Target, a DUF4176 domain-containing protein from Enorma: MVKIDAWLPVGSVVHIEGDDGLVAVTGYMQQDAGSGRLWDYVGVPYPMGWQGPGKDVMFDRESVDCLYYVGMQDEDSVRMLDMLTATEPAYYQAKYETRTELGLPVDDVKARLAACKARRS

Starting binder, a nanobody (VHH): QGQLVESGGGLVQPGGSLRLSCADAGDISTAFYMAWYRQAPGKERELVARIFRGGVTNYADFVKGRFTISRDNAKSTLYLQMNSLKPEDTAMYYCARKESQNFLDPNDGYWGQGTRVTVSA

Backbone model:
């Protein structure tokens, strides 16, 4: 339905392609110890919330197919989203390397890297 | 405030083998990942291999198949077995520890002082 190209604030509620329920965004740019994969977001099941270790939902920006709620937006949220944007070149480079090592698709990550390199302030 | 101490570096002929060790004064089993990096003169520091808390390993493309990262939690020691060494493997080798899965804080860990590996005919 909606392709969200901007970073979503913590507290946003989304549906992820292939998921049975909704997810509330709780964090960003997490690496999974079990697989080594880097994930754009981490969240918790909505409305149950945090259910203990290993119950977090990790997902990529490209997997979001519906946005139900945009989290709180204030000066602190904007600074956090600006920091995420500034981190993107290093983050997507690391993600590209990790996905290549794991034999995972890299097309989305390469597109993100190209966008970062073309971006001006 | 941890401490990592590398050892096992030295001079070796092309095709030879070395085993690097890294003693972690902290509890190595609690690290998010442990890694080996290297830096040749005039070049940037680059990842060689890492092992996540869950046991998953990543290798840089240039060393895959020749090097093996492993750890001994009881001895709190990280290892790098290097086989089929080439002159281009000549570098200072550093052990590194990452504390958390959060990519946004790349400084949440510590480094050793390094051990030198020289591969020459």
């Amino acid at each position: 339905m909606v392709k969200i190209d901007a970073w979503l604030p913590v507290g946003s509620v989304v549906h992820i392609e292939g998921d049975d329920g909704l997810v509330a965004v709780t964090g960003y740019m997490q690496q999974d110890a079990g697989s080594g994969r880097l994930w754009d977001y981490v969240g918790v099941p909505y409305p149950m919330g945090w259910q203990g270790p290993g119950k977090d939902v990790m997902f990529d920006r490209e997997s979001v197919d519906c946005l139900y709620y945009v989290g709180m937006q204030d000066e602190d949220s904007v600074r956090m989203l600006d920091m995420l944007t500034a981190t993107e070149p290093a983050y997507y480079q690391a993600k590209y390397e990790t996905r290549t090592e794991l034999g995972l698709p890299v097309d989305d990550v390469k597109a993100r890297l190209a966008a970062c390199k073309a971006r001006r302030s | 405030q941890g401490q990592l101490v590398e050892s096992g570096g030295g001079l070796v002929q092309p095709g030879g083998s070395l085993r690097l060790s890294c003693a972690d004064a902290g509890d190595i089993s609690t690290a998010f990942y442990m890694a080996w990096y290297r830096q040749a003169p005039g070049k940037e520091r680059e990842l060689v291999a890492r092992i996540f808390r869950g046991g998953v390993t990543n290798y840089a493309d240039f060393v895959k198949g020749r090097f093996t990262i492993s750890r001994d939690n009881a001895k709190s020691t990280l290892y790098l077995q290097m086989n089929s060494l080439k002159p281009e493997d000549t570098a200072m080798y550093y052990c590194a520890r990452k504390e958390s899965q959060n990519f946004l804080d790349p400084n949440d860990g510590y480094w050793g002082q390094g051990t030198r590996v020289t591969v020459s005919a």

Residues are numbered sequentially along each chain, not by an antibody scheme. All structures and binding effects here are computed, and none has been measured.

The site combines a stretch of strand and loop, from target Met29 to Leu38, with a neighbouring helical surface. In the binder's CDR3, Phe103 sits among target Met29, Leu38, Thr87, Ala90, Tyr91 and Ala94, with binder Leu104 beside it, while binder Gln101 hydrogen-bonds to target Gln30 and Gln31. Phe32 in CDR1 and Phe52 and Val56 in CDR2 lie along the target segment from Gln31 to Gly36.

## Variant 1: P106R

With P106R introduced, the predicted affinity of the binder for the target rises. Pro106 in CDR3 has no lasting contact with the target, and Arg106 only grazes target Ala90. So light a touch hardly explains the gain, though removing proline's backbone constraint may let the loop settle more comfortably. This variant becomes the running best.

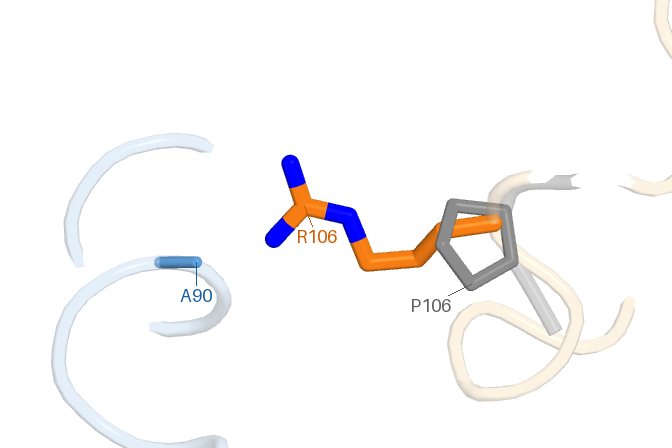
P106R beside target Ala90, with the old side chain in gray, the new one in orange and the target in blue. In every panel, a dashed line is a polar contact in that particular model; the description keeps to bonds found in a majority of the models.

## Variant 2: F32V and G109F

Once F32V and G109F are made, the modelled interaction with the target is strengthened. In CDR1, Phe32 rests against target Gln31 and Ala33, whereas the smaller valine touches only Ala33. Position 109 in CDR3 makes no consistent contact as either residue.

Elsewhere, binder Arg53 now meets target Ala33, and binder Gly54 forms a backbone hydrogen bond with it. Binder Gln101 trades its hydrogen bond to target Gln30 for one to the Gln31 backbone. Less bulk at position 32 may let CDR2 approach the target loop, but neither replacement is tested alone. Both are carried forward.

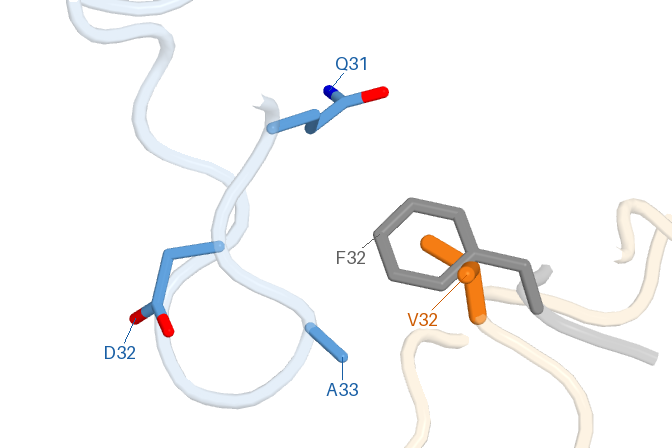
F32V with target Gln31, Asp32 and Ala33.

## Variant 3: V56T

According to the prediction, the V56T variant binds the target worse than the running best. Val56 in CDR2 leans on target Ser35. Threonine keeps that contact and adds hydrogen bonds to the backbone of target Gly34 and Ser35. These may not repay the cost of stripping water from its hydroxyl. Valine stays.

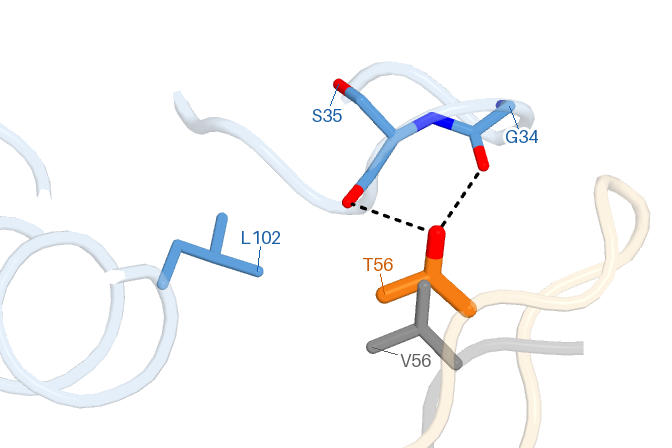
V56T with target Gly34, Ser35 and Leu102.

## Variant 4: G54N

It would seem that G54N leaves predicted affinity for the target far lower. Gly54 in CDR2 bonds backbone to backbone with target Ala33, and with asparagine there, no reliable bound arrangement emerges. Glycine fits tight spaces and adopts backbone angles that most residues disfavor, and either property could matter so close to the target loop. The replacement is dropped.

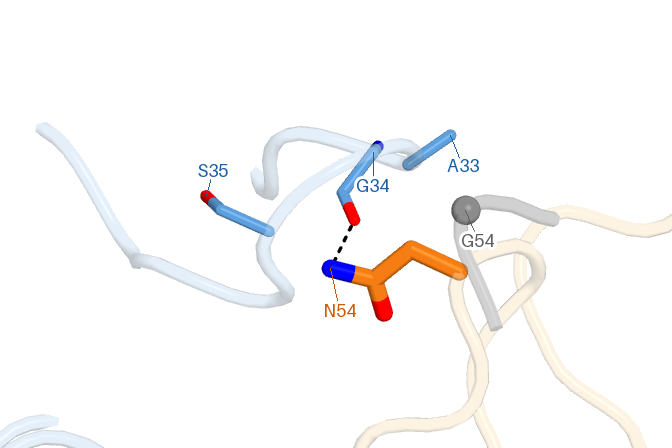
G54N with target Ala33, Gly34 and Ser35.

## Variant 5: F52R and Q101S

Annotation for the binder: F52R with Q101S is predicted to make it bind the target far worse. In the running best, Phe52 covers target Gln31, Ala33 and Gly36, and binder Gln101 holds target Gln31 through both backbone and side chain. The variant cannot be placed on the target with confidence. Exchanging a flat ring for a charged chain could spoil the packing, and serine may be too short to replace glutamine, but the effects cannot be separated. Neither is kept.

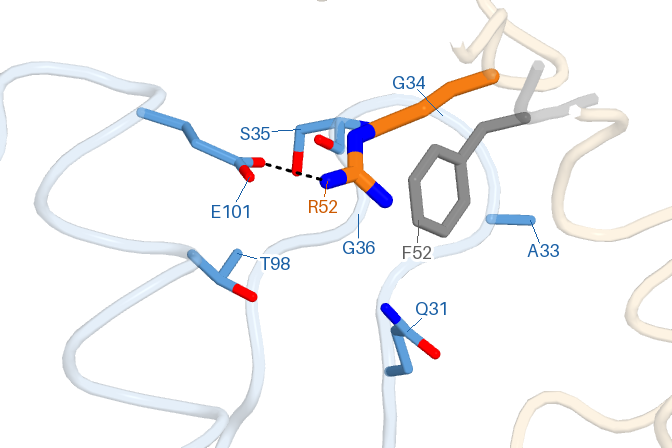
F52R with nearby target residues, including Gln31, Ala33, Gly36 and Glu101.

## Variant 6: E99D

With E99D introduced, the computed affinity holds about steady. Neither glutamate nor aspartate at this CDR3 position engages the target consistently, so shortening the side chain while keeping its charge plausibly matters little. The running best retains Glu99.

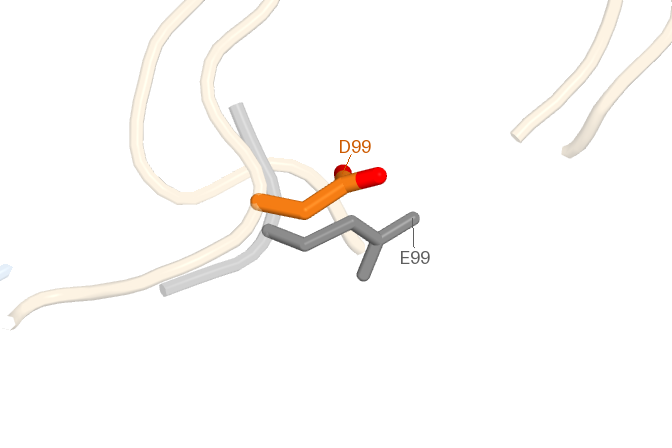
E99D, with no target residue near enough to be drawn.

## Variant 7: Y33P and G54R

Once Y33P and G54R are made, the predicted interaction is severely undermined. Beforehand, Tyr33 in CDR1 just brushes target Gln31 and binder Gly54 bonds to target Ala33. Afterwards there is no convincing complex. Losing the glycine could be enough, as G54N suggests, although proline may also distort CDR1. Both replacements are discarded.

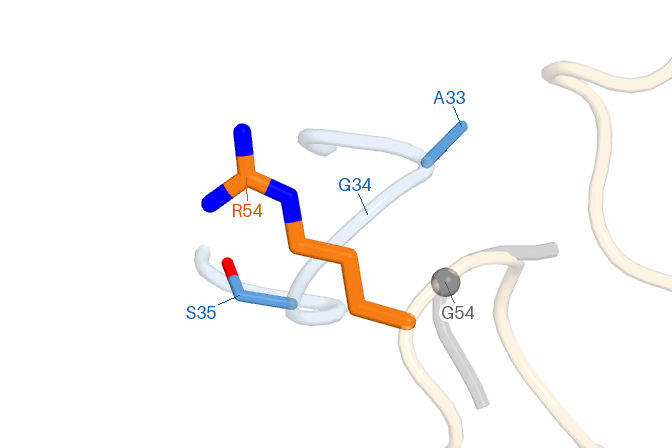
G54R with target Ala33, Gly34 and Ser35.

## Variant 8: F103Y

According to the prediction, the F103Y variant binds less well than the running best. Phe103 fills the largely hydrophobic pocket between target Met29, Leu38 and the helical surface, and its backbone bonds to that of Met29. Tyr103 keeps no stable contact with the target. The likely inference is that the pocket offers the added hydroxyl no room or no suitable partner. Phenylalanine stays.

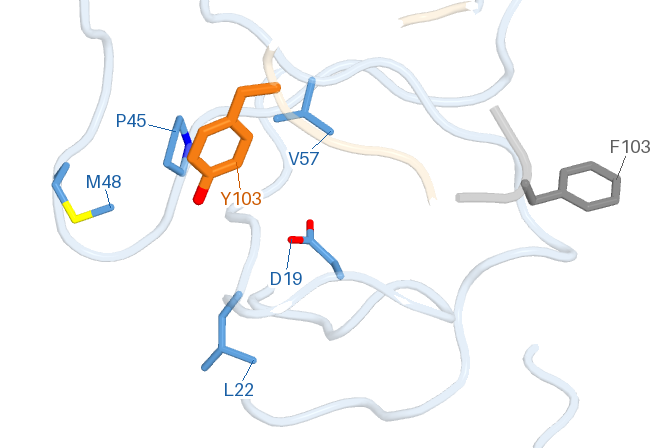
F103Y, with the old binder laid onto the new pose, near target Asp19, Leu22, Pro45, Met48 and Val57.

## Variant 9: Q101L

It would seem that Q101L leaves modelled affinity much lower. Binder Gln101 lies against target Gln31 and hydrogen-bonds to its backbone through both main chain and side chain. The leucine variant yields no trustworthy binding mode. Leucine offers similar bulk but no amide, which suggests that this position needs the polar bond. The replacement is not kept.

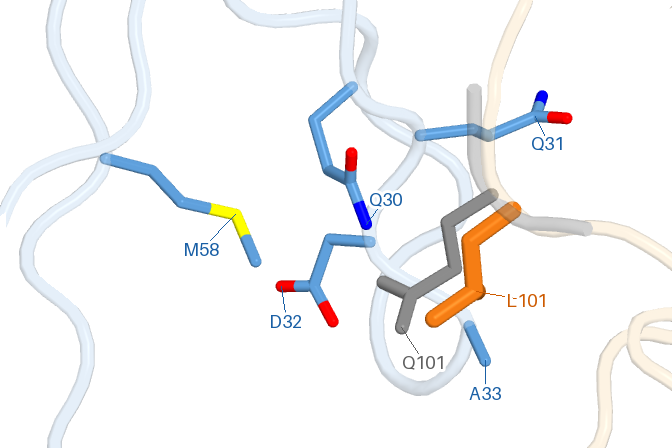
Q101L with target Gln30, Gln31, Asp32, Ala33 and Met58.

## Variant 10: R53Y

Annotation for the binder: R53Y is expected to make it bind the target worse. At this CDR2 position, arginine and tyrosine both rest on target Ala33 and share a backbone hydrogen bond with it. The contacts therefore do not explain the loss. Arg53 remains.

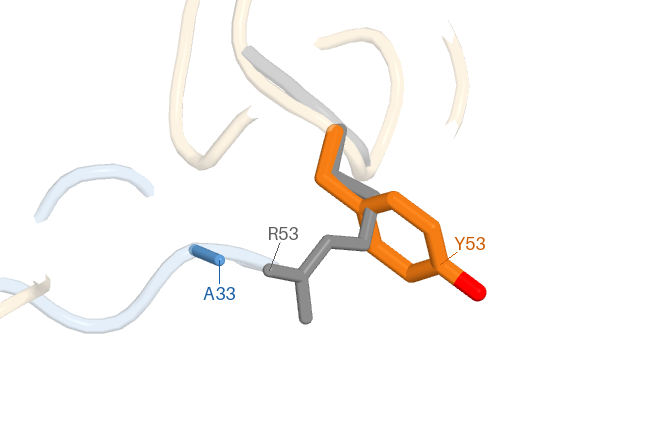
R53Y with target Ala33.

## Variant 11: Y33E and V56L

With Y33E and V56L introduced, predicted affinity falls sharply. In the running best, Tyr33 lightly touches target Gln31 and Val56 sits against target Ser35, but the variant's placement is too uncertain to assign contacts. Glutamate might remove aromatic support within the binder, or leucine might crowd the target loop. Neither can be singled out, and both are dropped.

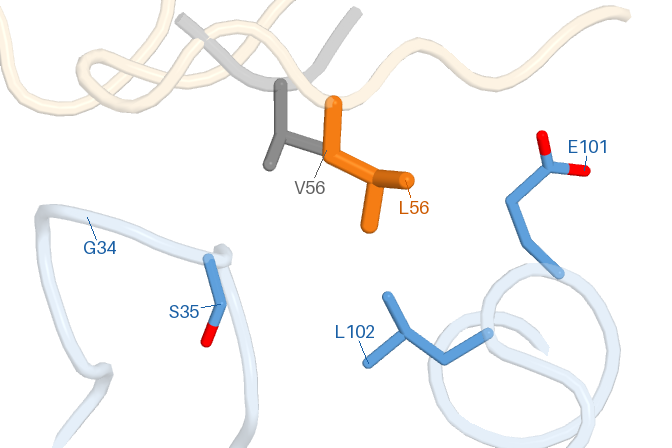
V56L with target Gly34, Ser35, Glu101 and Leu102.

## Variant 12: G54L

Once G54L is made, the computed interaction is greatly weakened. No dependable complex remains in which to look for the backbone bond between binder position 54 and target Ala33. Nonpolar leucine fares like polar asparagine, pointing to a need for glycine's small size or flexibility. Gly54 stays.

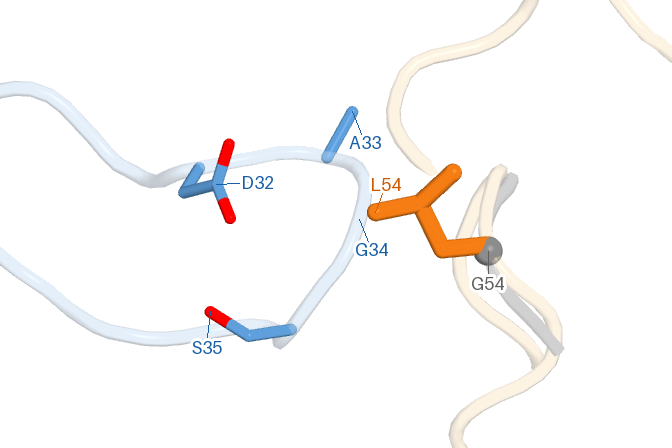
G54L, with the variant laid onto the earlier design's pose, beside target Asp32, Ala33, Gly34 and Ser35.

## Variant 13: R53L and F103Q

According to the prediction, the variant with R53L and F103Q binds far worse than the running best. Binder Arg53 normally meets target Ala33 while Phe103 occupies the hydrophobic pocket, but this variant finds no well-defined position. A polar glutamine is probably a poor substitute for the ring, consistent with F103Y, though R53L may contribute too. Neither is carried forward.

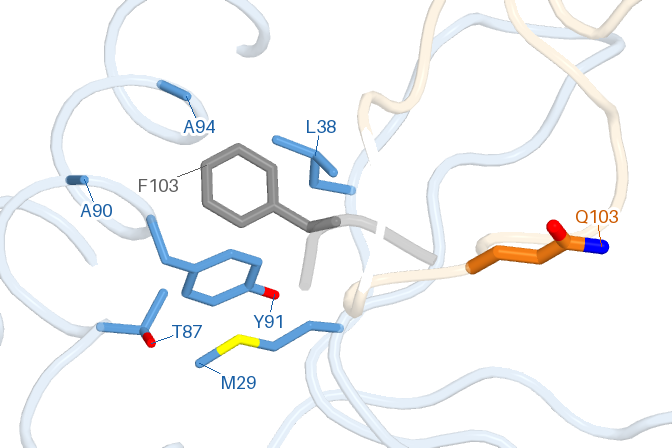
F103Q, with the variant laid onto the earlier design's pose, among target Met29, Leu38, Thr87, Ala90, Tyr91 and Ala94.

## Variant 14: N58R

It would seem that N58R leaves predicted affinity lower. Asn58 in CDR2 touches target Glu101, and arginine keeps that contact while adding a salt bridge. The charge pair may return less than it costs to desolvate and immobilize the long side chain. Asn58 is retained.

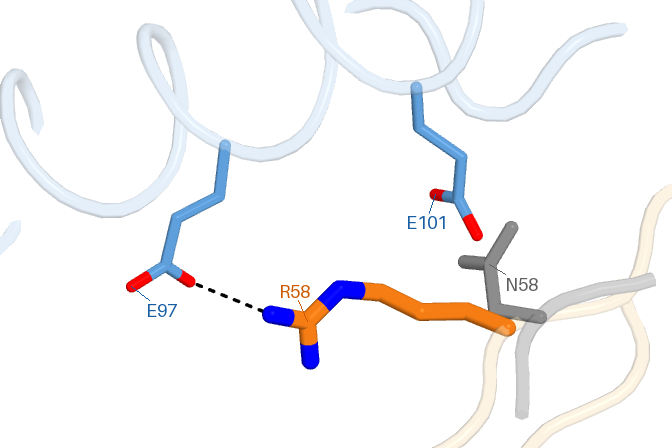
N58R with target Glu97 and Glu101.

## Variant 15: N107F

Annotation for the binder: N107F is predicted to make it bind the target better. Neither residue at this CDR3 position makes a persistent target contact. Nearby, however, binder Leu104 gives up target Met29 and gains Met83, so phenylalanine may act indirectly by adjusting how the loop meets the helical surface. The replacement is kept.

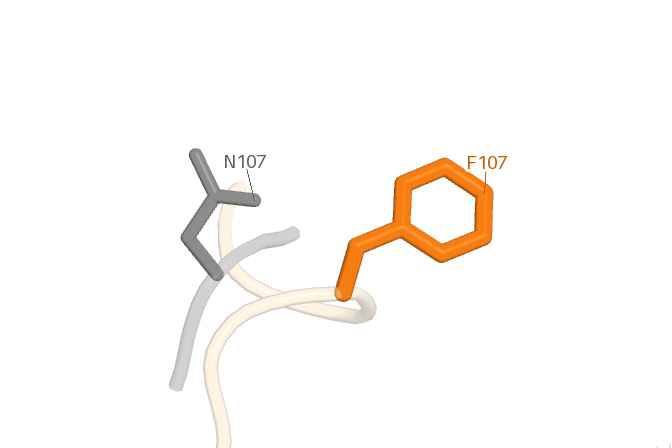
N107F, with no target residue close enough to be shown.

## The overall best

Variant 15, carrying F32V, P106R, N107F and G109F, is the overall best. It is predicted to bind far better than the starting design, with moderate confidence in the modelled interface.

Final sequence: QGQLVESGGGLVQPGGSLRLSCADAGDISTAVYMAWYRQAPGKERELVARIFRGGVTNYADFVKGRFTISRDNAKSTLYLQMNSLKPEDTAMYYCARKESQNFLDRFDFYWGQGTRVTVSA

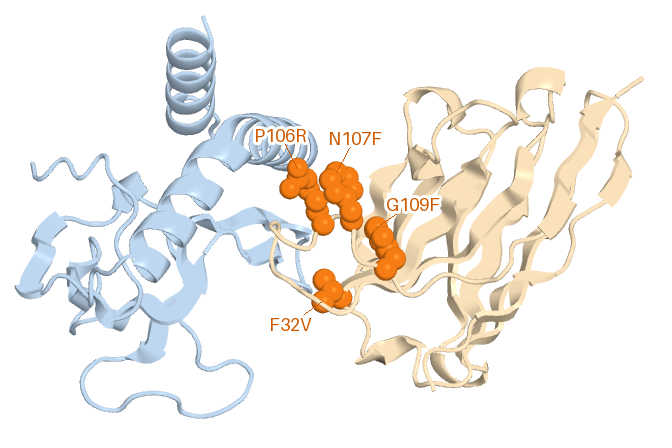
The whole final complex, with the target in pale blue, the binder in pale orange and the side chains that differ from the start as orange spheres.

## What this target wants

The predictions favor a hydrophobic anchor in CDR3: Phe103 in the pocket formed by target Met29, Leu38, Thr87, Ala90, Tyr91 and Ala94, and binder Leu104 against target Met80, Met83, Leu84 and Thr87. Beside them, they favor glutamine at binder position 101, whose amide reaches the backbone of target Gln31.

In CDR2, they favor a close fit to the target loop, with Arg53 and especially Gly54 bonding to the backbone of target Ala33, and a compact, nonpolar Val56 against target Ser35. Binder Asn58 supplies a neutral hydrogen bond to target Glu101. Binder Phe52 provides aromatic packing, though it is never varied alone.

The predicted gains come from variants that leave these residues intact and alter the margins of the interface. The changes to avoid are a larger residue in place of binder Gly54, added polarity at 103 and loss of the amide at 101. An extra hydrogen bond or salt bridge, as at binder positions 56 and 58, is no assurance of better predicted binding.